# A minibinder along the strand and helices of an Inovirus Gp2 family protein

A tryptophan marked the site on this target, an Inovirus Gp2 family protein from Enterobacteriaceae. It sat on a strand whose backbone was open to pairing, with helices on either side. The binder was a 74-residue minibinder. All structures and outcomes here came from prediction, not measurement, and real binding may differ.

Target sequence: MYTESNVKLSCNALWQKYVLATLYRAAATHPKIKLLQFKLIPCPGMNKAIPSLMADFTGELHRLISEYLQCKRRKDKSVEPAPLYYLWSREAVANDTTPYLMVLLLNNDVWCKSREVVALRNLIEQAWGKVLGEDNSITHLG

Starting binder: MDAIKETYFKKEIEDDKGDILTPALEYVTLSDGFEFFHVSVIFTTKDVILGIEMFYSKNTDPNELIDFLKKPLQ

Backbone model:
């Protein structure tokens, strides 16, 4: 009976339940949540599978953020490592330059200052560059 | 340091409309010995691809993470 007459969740309802669960966990982790929105632009000819690409990017970014905070903690022991939570989307029908829209959920107490946001932006660029196989150093600009 | 990536749970689930959900639980270690669980949930529809990525400390009960992946499907 339940397998055939059960009310199945629509894709939107399942997505909403996962988004809510993610927000609850972020709120349980951080006293104040900061949202950071950004786009990731793929390079043409990139052939990584989409789930692996995003897992690799977020894994690298998490590693870079953790190292950054550990380094800051040596100088300011009030700084705590912050877990990384985020949502992403991309159009299903796309070309190899269609952007990924990203929302990162952060501990506002750690990332509220402008110098910290600049540092985070640099870490995002580093993580994306590594995933694309590119060096995102600014040494290429005159 | 190298990240060690292990997948504890990965399953493609197709709903009545042909949309695909791919929840996953992964384990990644950082170069200085910090370990975390990586939870990934991917929706693939005909219009959009959507994802959630979450990171938990190594002290998190793995059953809690499995429940996170499974409970919305029930």
């Amino acid at each position: 009976m339940y397998t055939e007459s059960n009310v199945k969740l629509s894709c939107n309802a399942l997505w909403q339940k996962y988004v809510l669960a993610t927000l609850y966990r972020a709120a349980a982790t951080h006293p104040k949540i900061k949202l950071l929105q950004f786009k990731l632009i793929p390079c043409p000819g990139m052939n990584k599978a989409i789930p692996s690409l995003m897992a690799d990017f977020t894994g690298e970014l998490h590693r870079l953020i953790s190292e950054y905070l550990q380094c800051k903690r040596r100088k300011d022991k009030s700084v705590e490592p912050a877990p990384l939570y985020y949502l992403w989307s991309r159009e299903a029908v796309a070309n190899d330059t269609t952007p990924y829209l990203m929302v990162l959920l952060l501990n506002n107490d750690v990332w509220c200052k402008s110098r910290e946001v600049v540092a985070l932006r640099n870490l995002i660029e580093q993580a994306w560059g590594k995933v694309l196989g590119e060096d995102n150093s600014i040494t290429h600009l005159g | 340091m190298d990240a060690i990536k292990e997948t504890y749970f990965k399953k493609e689930i197709e709903d009545d409309k042909g949309d695909i959900l791919t929840p996953a639980l992964e384990y990644v270690t950082l170069s200085d010995g910090f370990e975390f669980f990586h939870v990934s949930v991917i929706f693939t529809t005909k219009d959009v691809i959507l994802g959630i990525e979450m990171f938990y400390s190594k002290n998190t009960d793995p059953n809690e993470l499995i429940d996170f992946l499974k409970k919305p499907l029930q």

That tryptophan was the target's W88. The binder's fourth strand paired with the target from L84 to R90, its side chains reaching W15, Y18 and T22 on one helix and T58 and H62 on another. Every mutation below was made in the binder.

## The paired strands

The first step was D32G+E53W+Q74T. The binder's E53 lay against the target's T58, Y86 and W88, hydrogen bonding to W88 and the Y86 backbone, while D32 and Q74 only grazed the target's Q70 and K17. The combination was predicted to weaken binding greatly. No reliable pose emerged. Tryptophan may have been too large for position 53, but the other mutations could share the blame.

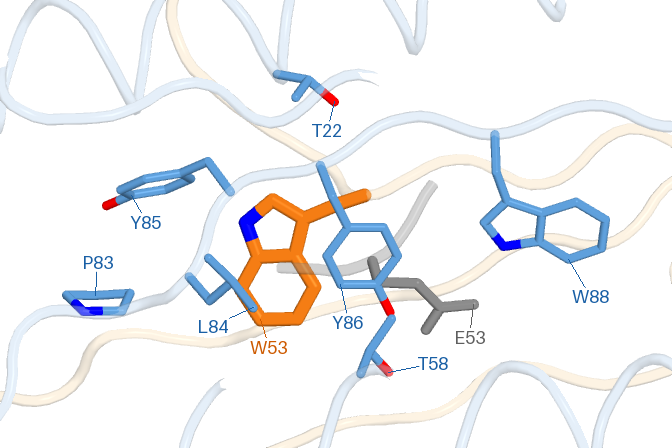
E53W beside the target's T58, Y86 and W88, with the old side chain gray, the new one orange and target residues blue. Only one of the repeated predictions is pictured each time, with dashes for its possible hydrogen bonds; some don't hold up in repeat predictions, and the text doesn't count them.

Next came D32T+D47V+G51M. Besides the peripheral D32, this replaced D47 and G51, which made backbone hydrogen bonds to the target's A92 and W88. In silico, affinity fell sharply. The binder could not be placed with confidence. Methionine may have crowded the strand pairing, though this step did not isolate it.

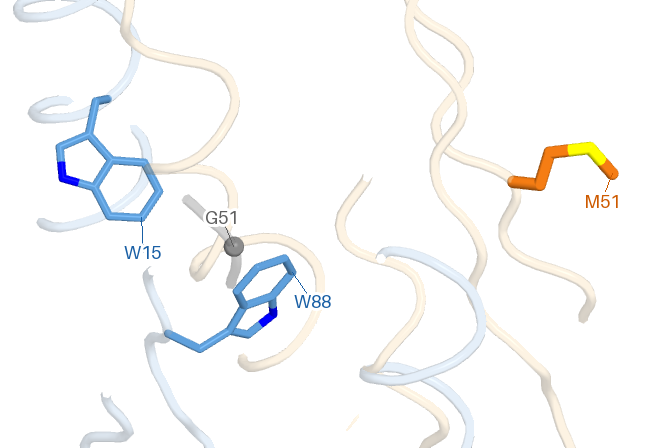
G51M laid onto the earlier pose, with the target's W15 and W88.

In D16E+F43Y+F55P, the binder's D16 had brushed the target's K8, and F43 had rested on C11, L14, W15 and Y18. F55 had covered the target's T58, G59 and H62 while pairing with L84. Adding these mutations was expected to make binding much weaker. The pose became uncertain. Proline lacks a backbone NH and suits paired strands poorly, making it a plausible but unproven culprit.

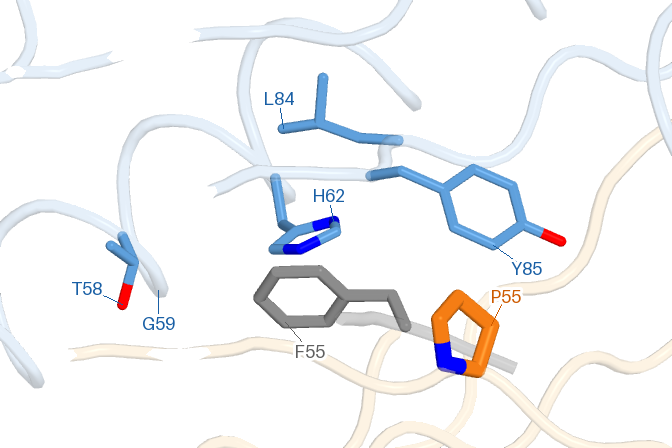
F55P near the target's T58, G59, H62 and L84.

## The aromatic helix and the rim

L21R replaced a leucine that leaned on the target's Y18. When it was introduced, the modelled complex was far weaker. The arginine only skimmed the target's T3, and across the interface the binder's M1 and L30 left the target's R63, while its K5 lost a salt bridge to D56. A long, charged side chain probably suited this hydrophobic surface badly.

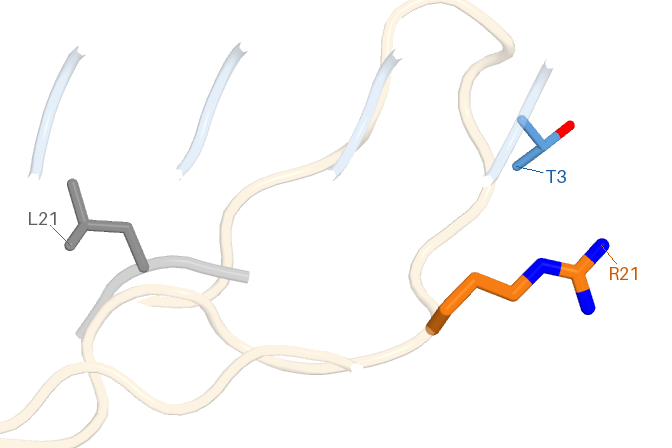
L21R near the target's T3, with the old binder laid onto the new pose.

I52L altered a residue nestled among the target's W15, Y18, V19, T22 and L87. Against the best design so far, still the starting one, the variant was at a large predicted disadvantage. Leucine kept those neighbors except V19. The binder's L50 picked up the target's L9, but the R63 and D56 contacts vanished again. Isoleucine's beta branch probably suited both the strand and the pocket better.

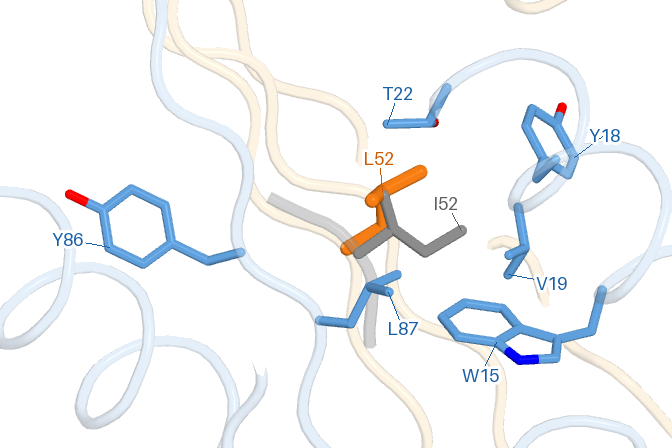
I52L among the target's W15, Y18, V19, T22 and L87.

D32Y changed only the loop aspartate that grazed the target's Q70. It was predicted to weaken binding severely. The tyrosine found no lasting partner, and the same R63 and D56 contacts disappeared. So slight an original contact did not explain so large an effect.

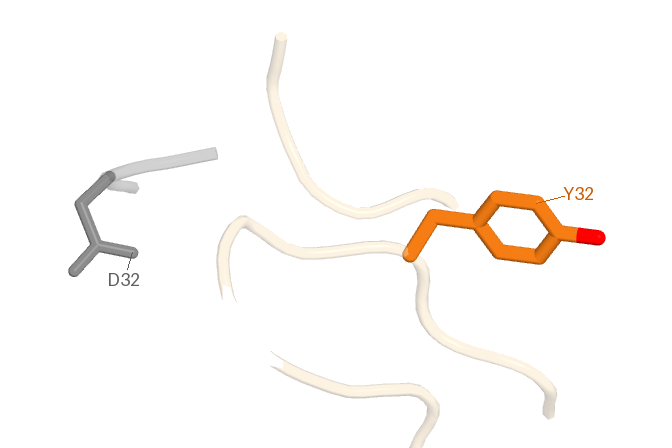
D32Y with the old binder laid onto the new pose and no target residue close enough to draw.

## Along the edge strand

D47W+V48R+G51V revisited the binder residues bonded to the backbone of the target's A92 and W88, along with V48, which lightly touched R90, E91 and A92. Computed affinity dropped steeply. No convincing complex formed. The glycine had again been replaced, but alongside other bulky substitutions that obscured its role.

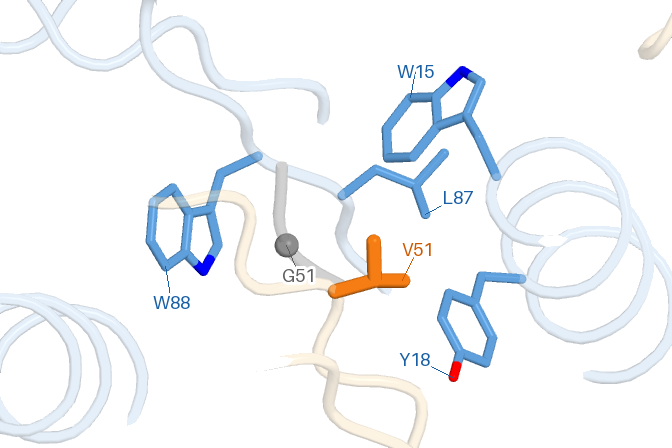
G51V with the target's W15, Y18, L87 and W88.

The next step was T45E+E53F+L73Y. The binder's T45 had been at the fringe of the target's C11 and A92, E53 against T58, Y86 and W88, and L73 against L14. Adding the three was expected to make binding far weaker. The prediction settled on no dependable arrangement. An aromatic ring at 53 may again have been too bulky, though it was never tested alone.

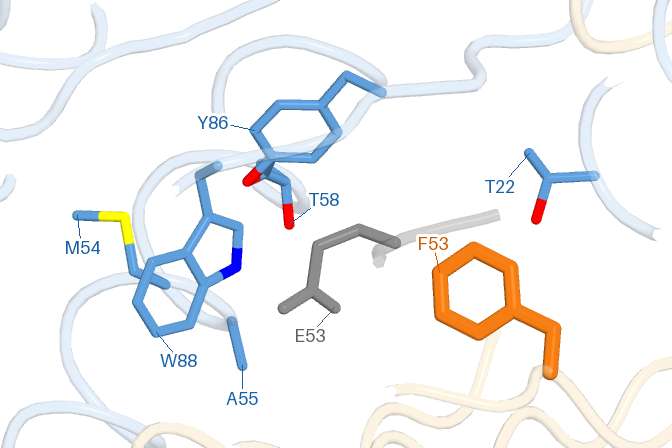
E53F laid onto the earlier pose, near the target's M54, T58, Y86 and W88.

G51I then changed only the glycine paired with the target's W88. With it, the predicted complex was much weaker. The binder again lacked a trustworthy pose. This mutation sufficed by itself, and together with the methionine and valine variants it suggested that there was little room for a side chain beside the target's W15 and W88.

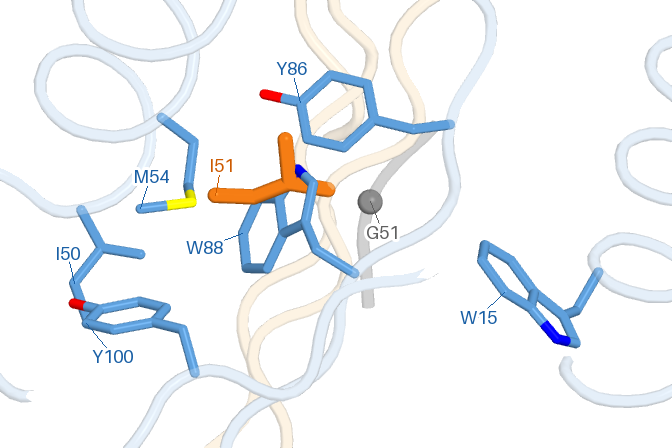
G51I laid onto the earlier pose, among the target's W15, I50, M54, Y86 and W88.

## The flanks of the sheet

L69F fell in the binder's helix, where the L69 backbone hydrogen bonded to the target's Y18. The predicted advantage lay heavily with the best design so far. F69 made only glancing contact with Y18. The binder's L73 gained the target's K17, but L30, F43 and I52 lost R63, C11 and V19, respectively. The ring may have shifted how this particular design sat.

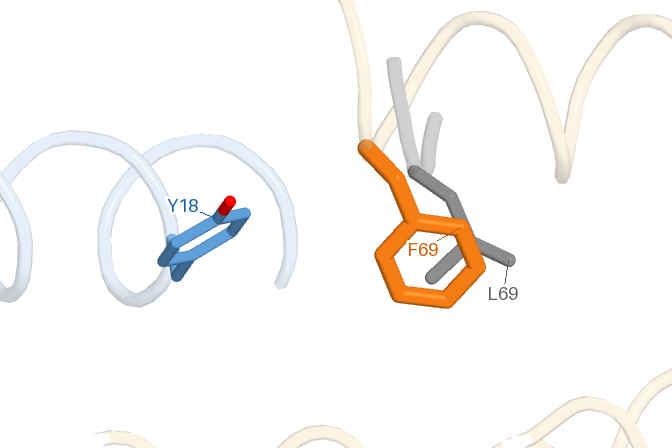
L69F beside the target's Y18.

E53L replaced the glutamate that lay against the target's T58, Y86 and W88 and hydrogen bonded to the tryptophan. It was predicted to improve binding, and was carried forward. Leucine gave up that bond but kept the packing and the backbone pairing with Y86. A mid-sized hydrocarbon probably suited this sheltered spot better than a charge or a large ring.

The binder's I13 also gained the target's L14, and D15 and L21 gained C11. Meanwhile its M1, K5 and H38 lost the target's R63, D56 and A55, so the M1 and K5 contacts that had vanished earlier appeared dispensable.

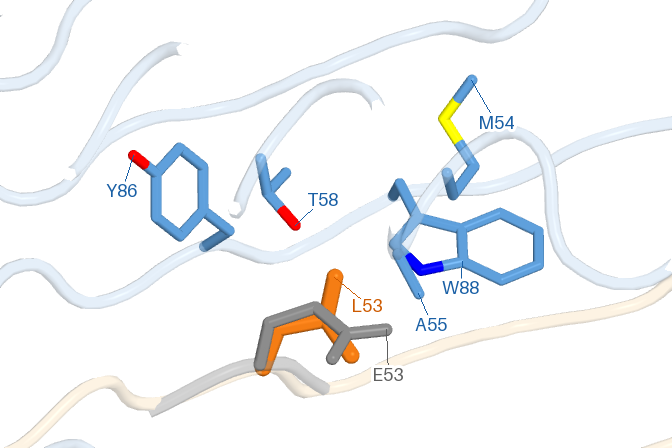
E53L among the target's M54, A55, T58, Y86 and W88.

## Around the target's C11 and W15

In this new background, F43N removed a ring resting on the target's C11, N12 and W15. In silico, it lowered affinity drastically. No pose could be assigned with confidence. A small polar amide presumably could not replace the broad nonpolar surface against the tryptophan.

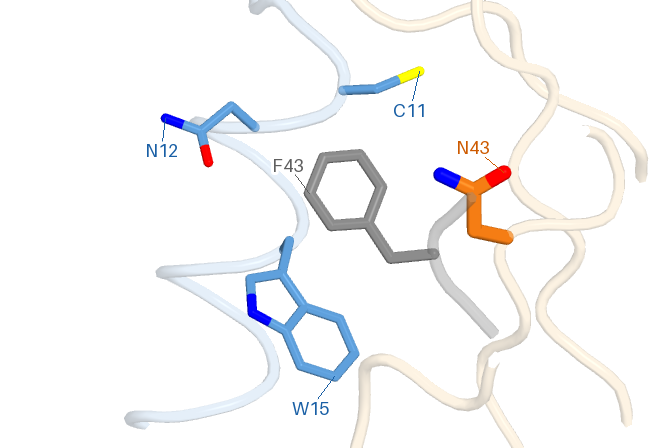
F43N laid onto the earlier pose, with the target's C11, N12 and W15.

L21V+F36M+K46R followed. The binder's L21 now touched the target's C11, L14, W15 and Y18, F36 lay over G59 and H62, and K46 skimmed A92 and V93. Adding these mutations was expected to leave binding about the same, and they were not kept. Valine lost W15, methionine and arginine retained their predecessors' neighbors, and the binder's H38 regained the target's A55. Each swap preserved the side chain's general character, which probably explained the tolerance.

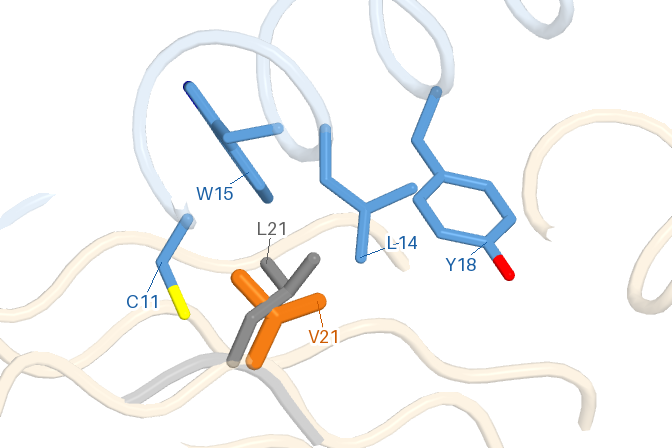
L21V with the target's C11, L14, W15 and Y18.

L21I+V41P+L65A changed the same leucine, plus V41, which sat against the target's W15 and Y18, and L65, which brushed R25. When these were introduced, the modelled complex was far weaker. Its geometry was unreliable. Since valine had been tolerated at 21, proline in the binder's third strand seemed a likelier cause than isoleucine, although neither it nor L65A was isolated.

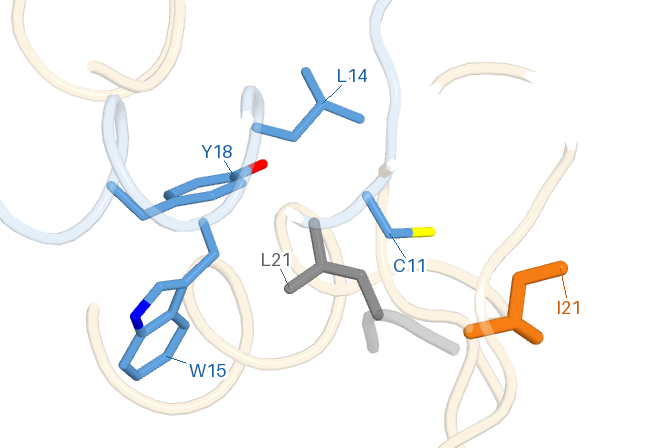
L21I laid onto the earlier pose, with the target's C11, L14, W15 and Y18.

## The far end of the strand

Then came P23L+M54E+F55N. The binder's P23 touched the target's Y18, and its M54 lay against T22, R25 and Y85. F55 spanned the target's T58, G59, H62 and Y86 while pairing with L84. Against the best design so far, the predicted advantage went to the variant, and all three mutations were carried forward.

L23 stayed on the target's Y18. E54 formed a salt bridge with R25 and a hydrogen bond to T22, still touching Y85. N55 hydrogen bonded to the side chain and backbone of T58, keeping H62 and, unlike what a proline would likely allow, the L84 pairing. The binder's K5 recovered its salt bridge to the target's D56, while F34 and F36 lost S66 and H62. Matching polar groups to polar partners probably helped, but no single mutation could take the credit.

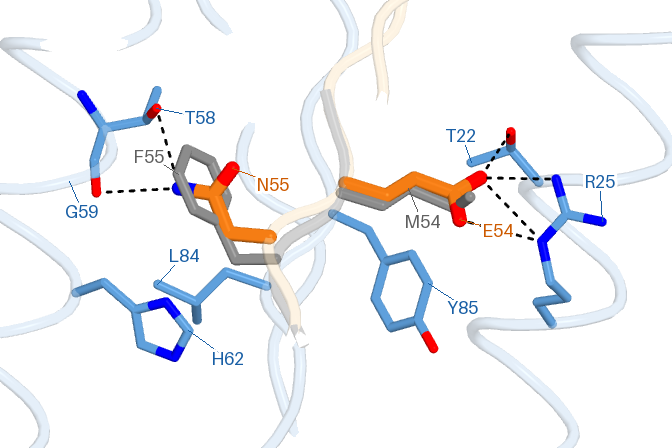
F55N and M54E with the target's T22, R25, T58, H62 and Y85.

## The edges of the interface

D15N altered an aspartate that touched the target's C11 and hydrogen bonded to its backbone. It was predicted to have little effect on binding, and was not retained. Asparagine kept the contact without the bond, and the binder's L21 slipped off C11. That bond apparently contributed little.

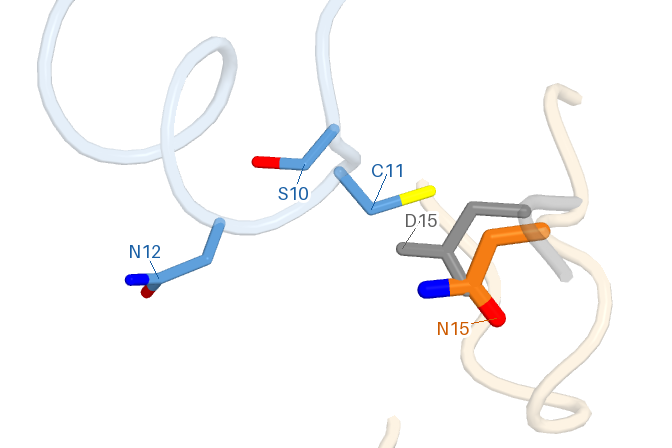
D15N beside the target's S10, C11 and N12.

I49S shortened a residue that lay against the target's W88 and A92 and paired with R90. Computed affinity was essentially unaltered, and the isoleucine stayed. Serine kept W88 and the pairing but lost A92, and the binder's S57 left the target's P81. The backbone probably mattered more here than the side chain.

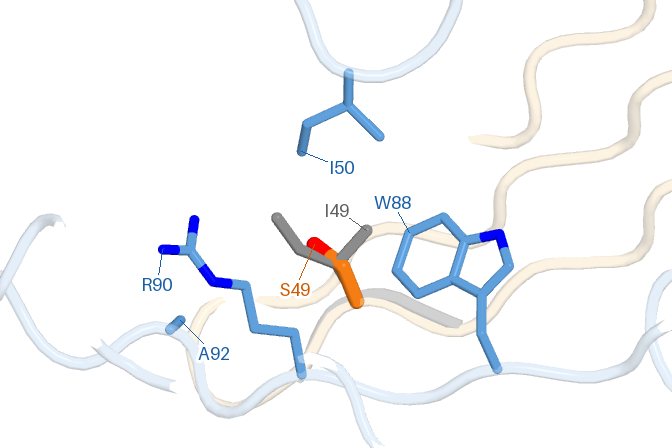
I49S with the target's I50, W88, R90 and A92.

L69F was tried again, with the leucine's backbone still bonded to the target's Y18. Adding it was now expected to make binding about the same, and it was not kept. This time the bond survived, though the binder's P72 lost a backbone bond to the target's K17 and L73 left Y18. The cost of the ring apparently depended on the surrounding design.

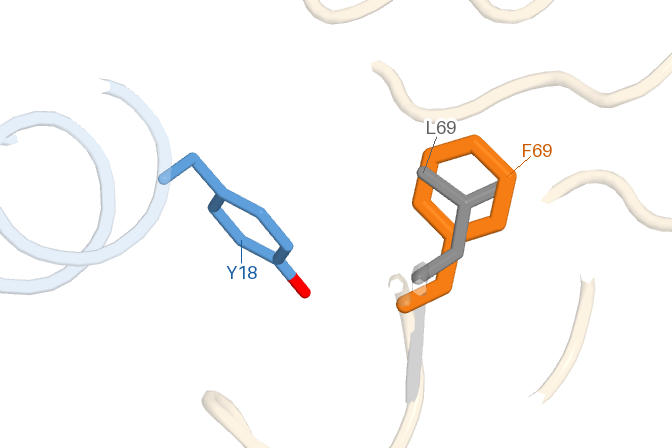
L69F next to the target's Y18.

## What the target wanted

The best design overall carried P23L+E53L+M54E+F55N. It had a confidently modelled interface and was predicted to bind far better than the start.

Final binder: MDAIKETYFKKEIEDDKGDILTLALEYVTLSDGFEFFHVSVIFTTKDVILGILENYSKNTDPNELIDFLKKPLQ

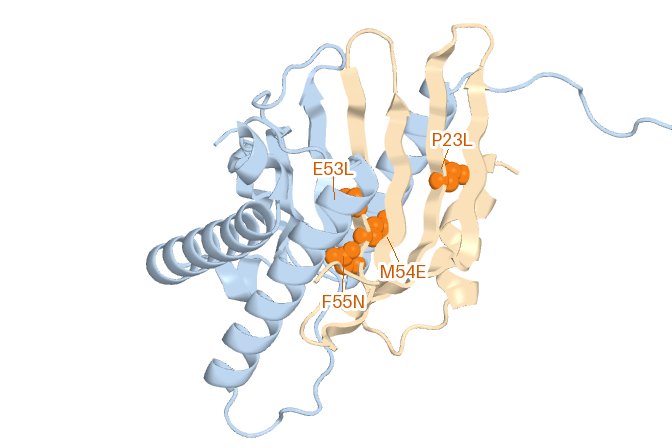
The final complex, with the target pale blue, the binder pale orange and side chains that differ from the start as orange spheres.

The predictions favored an unbroken binder strand paired with the target's L84, Y86, W88 and R90. Along it, they favored glycine at 51, isoleucine at 52 facing the target's W15 and Y18, and leucine at 53 against Y86 and W88. Phenylalanine at binder position 43 and an aliphatic residue at 21 covered the target's C11 and the aromatic helix.

Where the target turned polar, the favored binder did too, with glutamate at 54 for the target's R25 and T22 and asparagine at 55 for T58, a pair tested only together with leucine at 23. Binder positions 15 and 49 tolerated the polar substitutions tried.

The predictions argued against bulk at 51, leucine at 52, arginine at 21, asparagine at 43 and tyrosine at 32, where the final aspartate formed a salt bridge with the target's R63. Phenylalanine at 69 offered no predicted gain. Strand prolines and aromatic rings at 53 also looked unfavorable, though that evidence came only from combined mutations.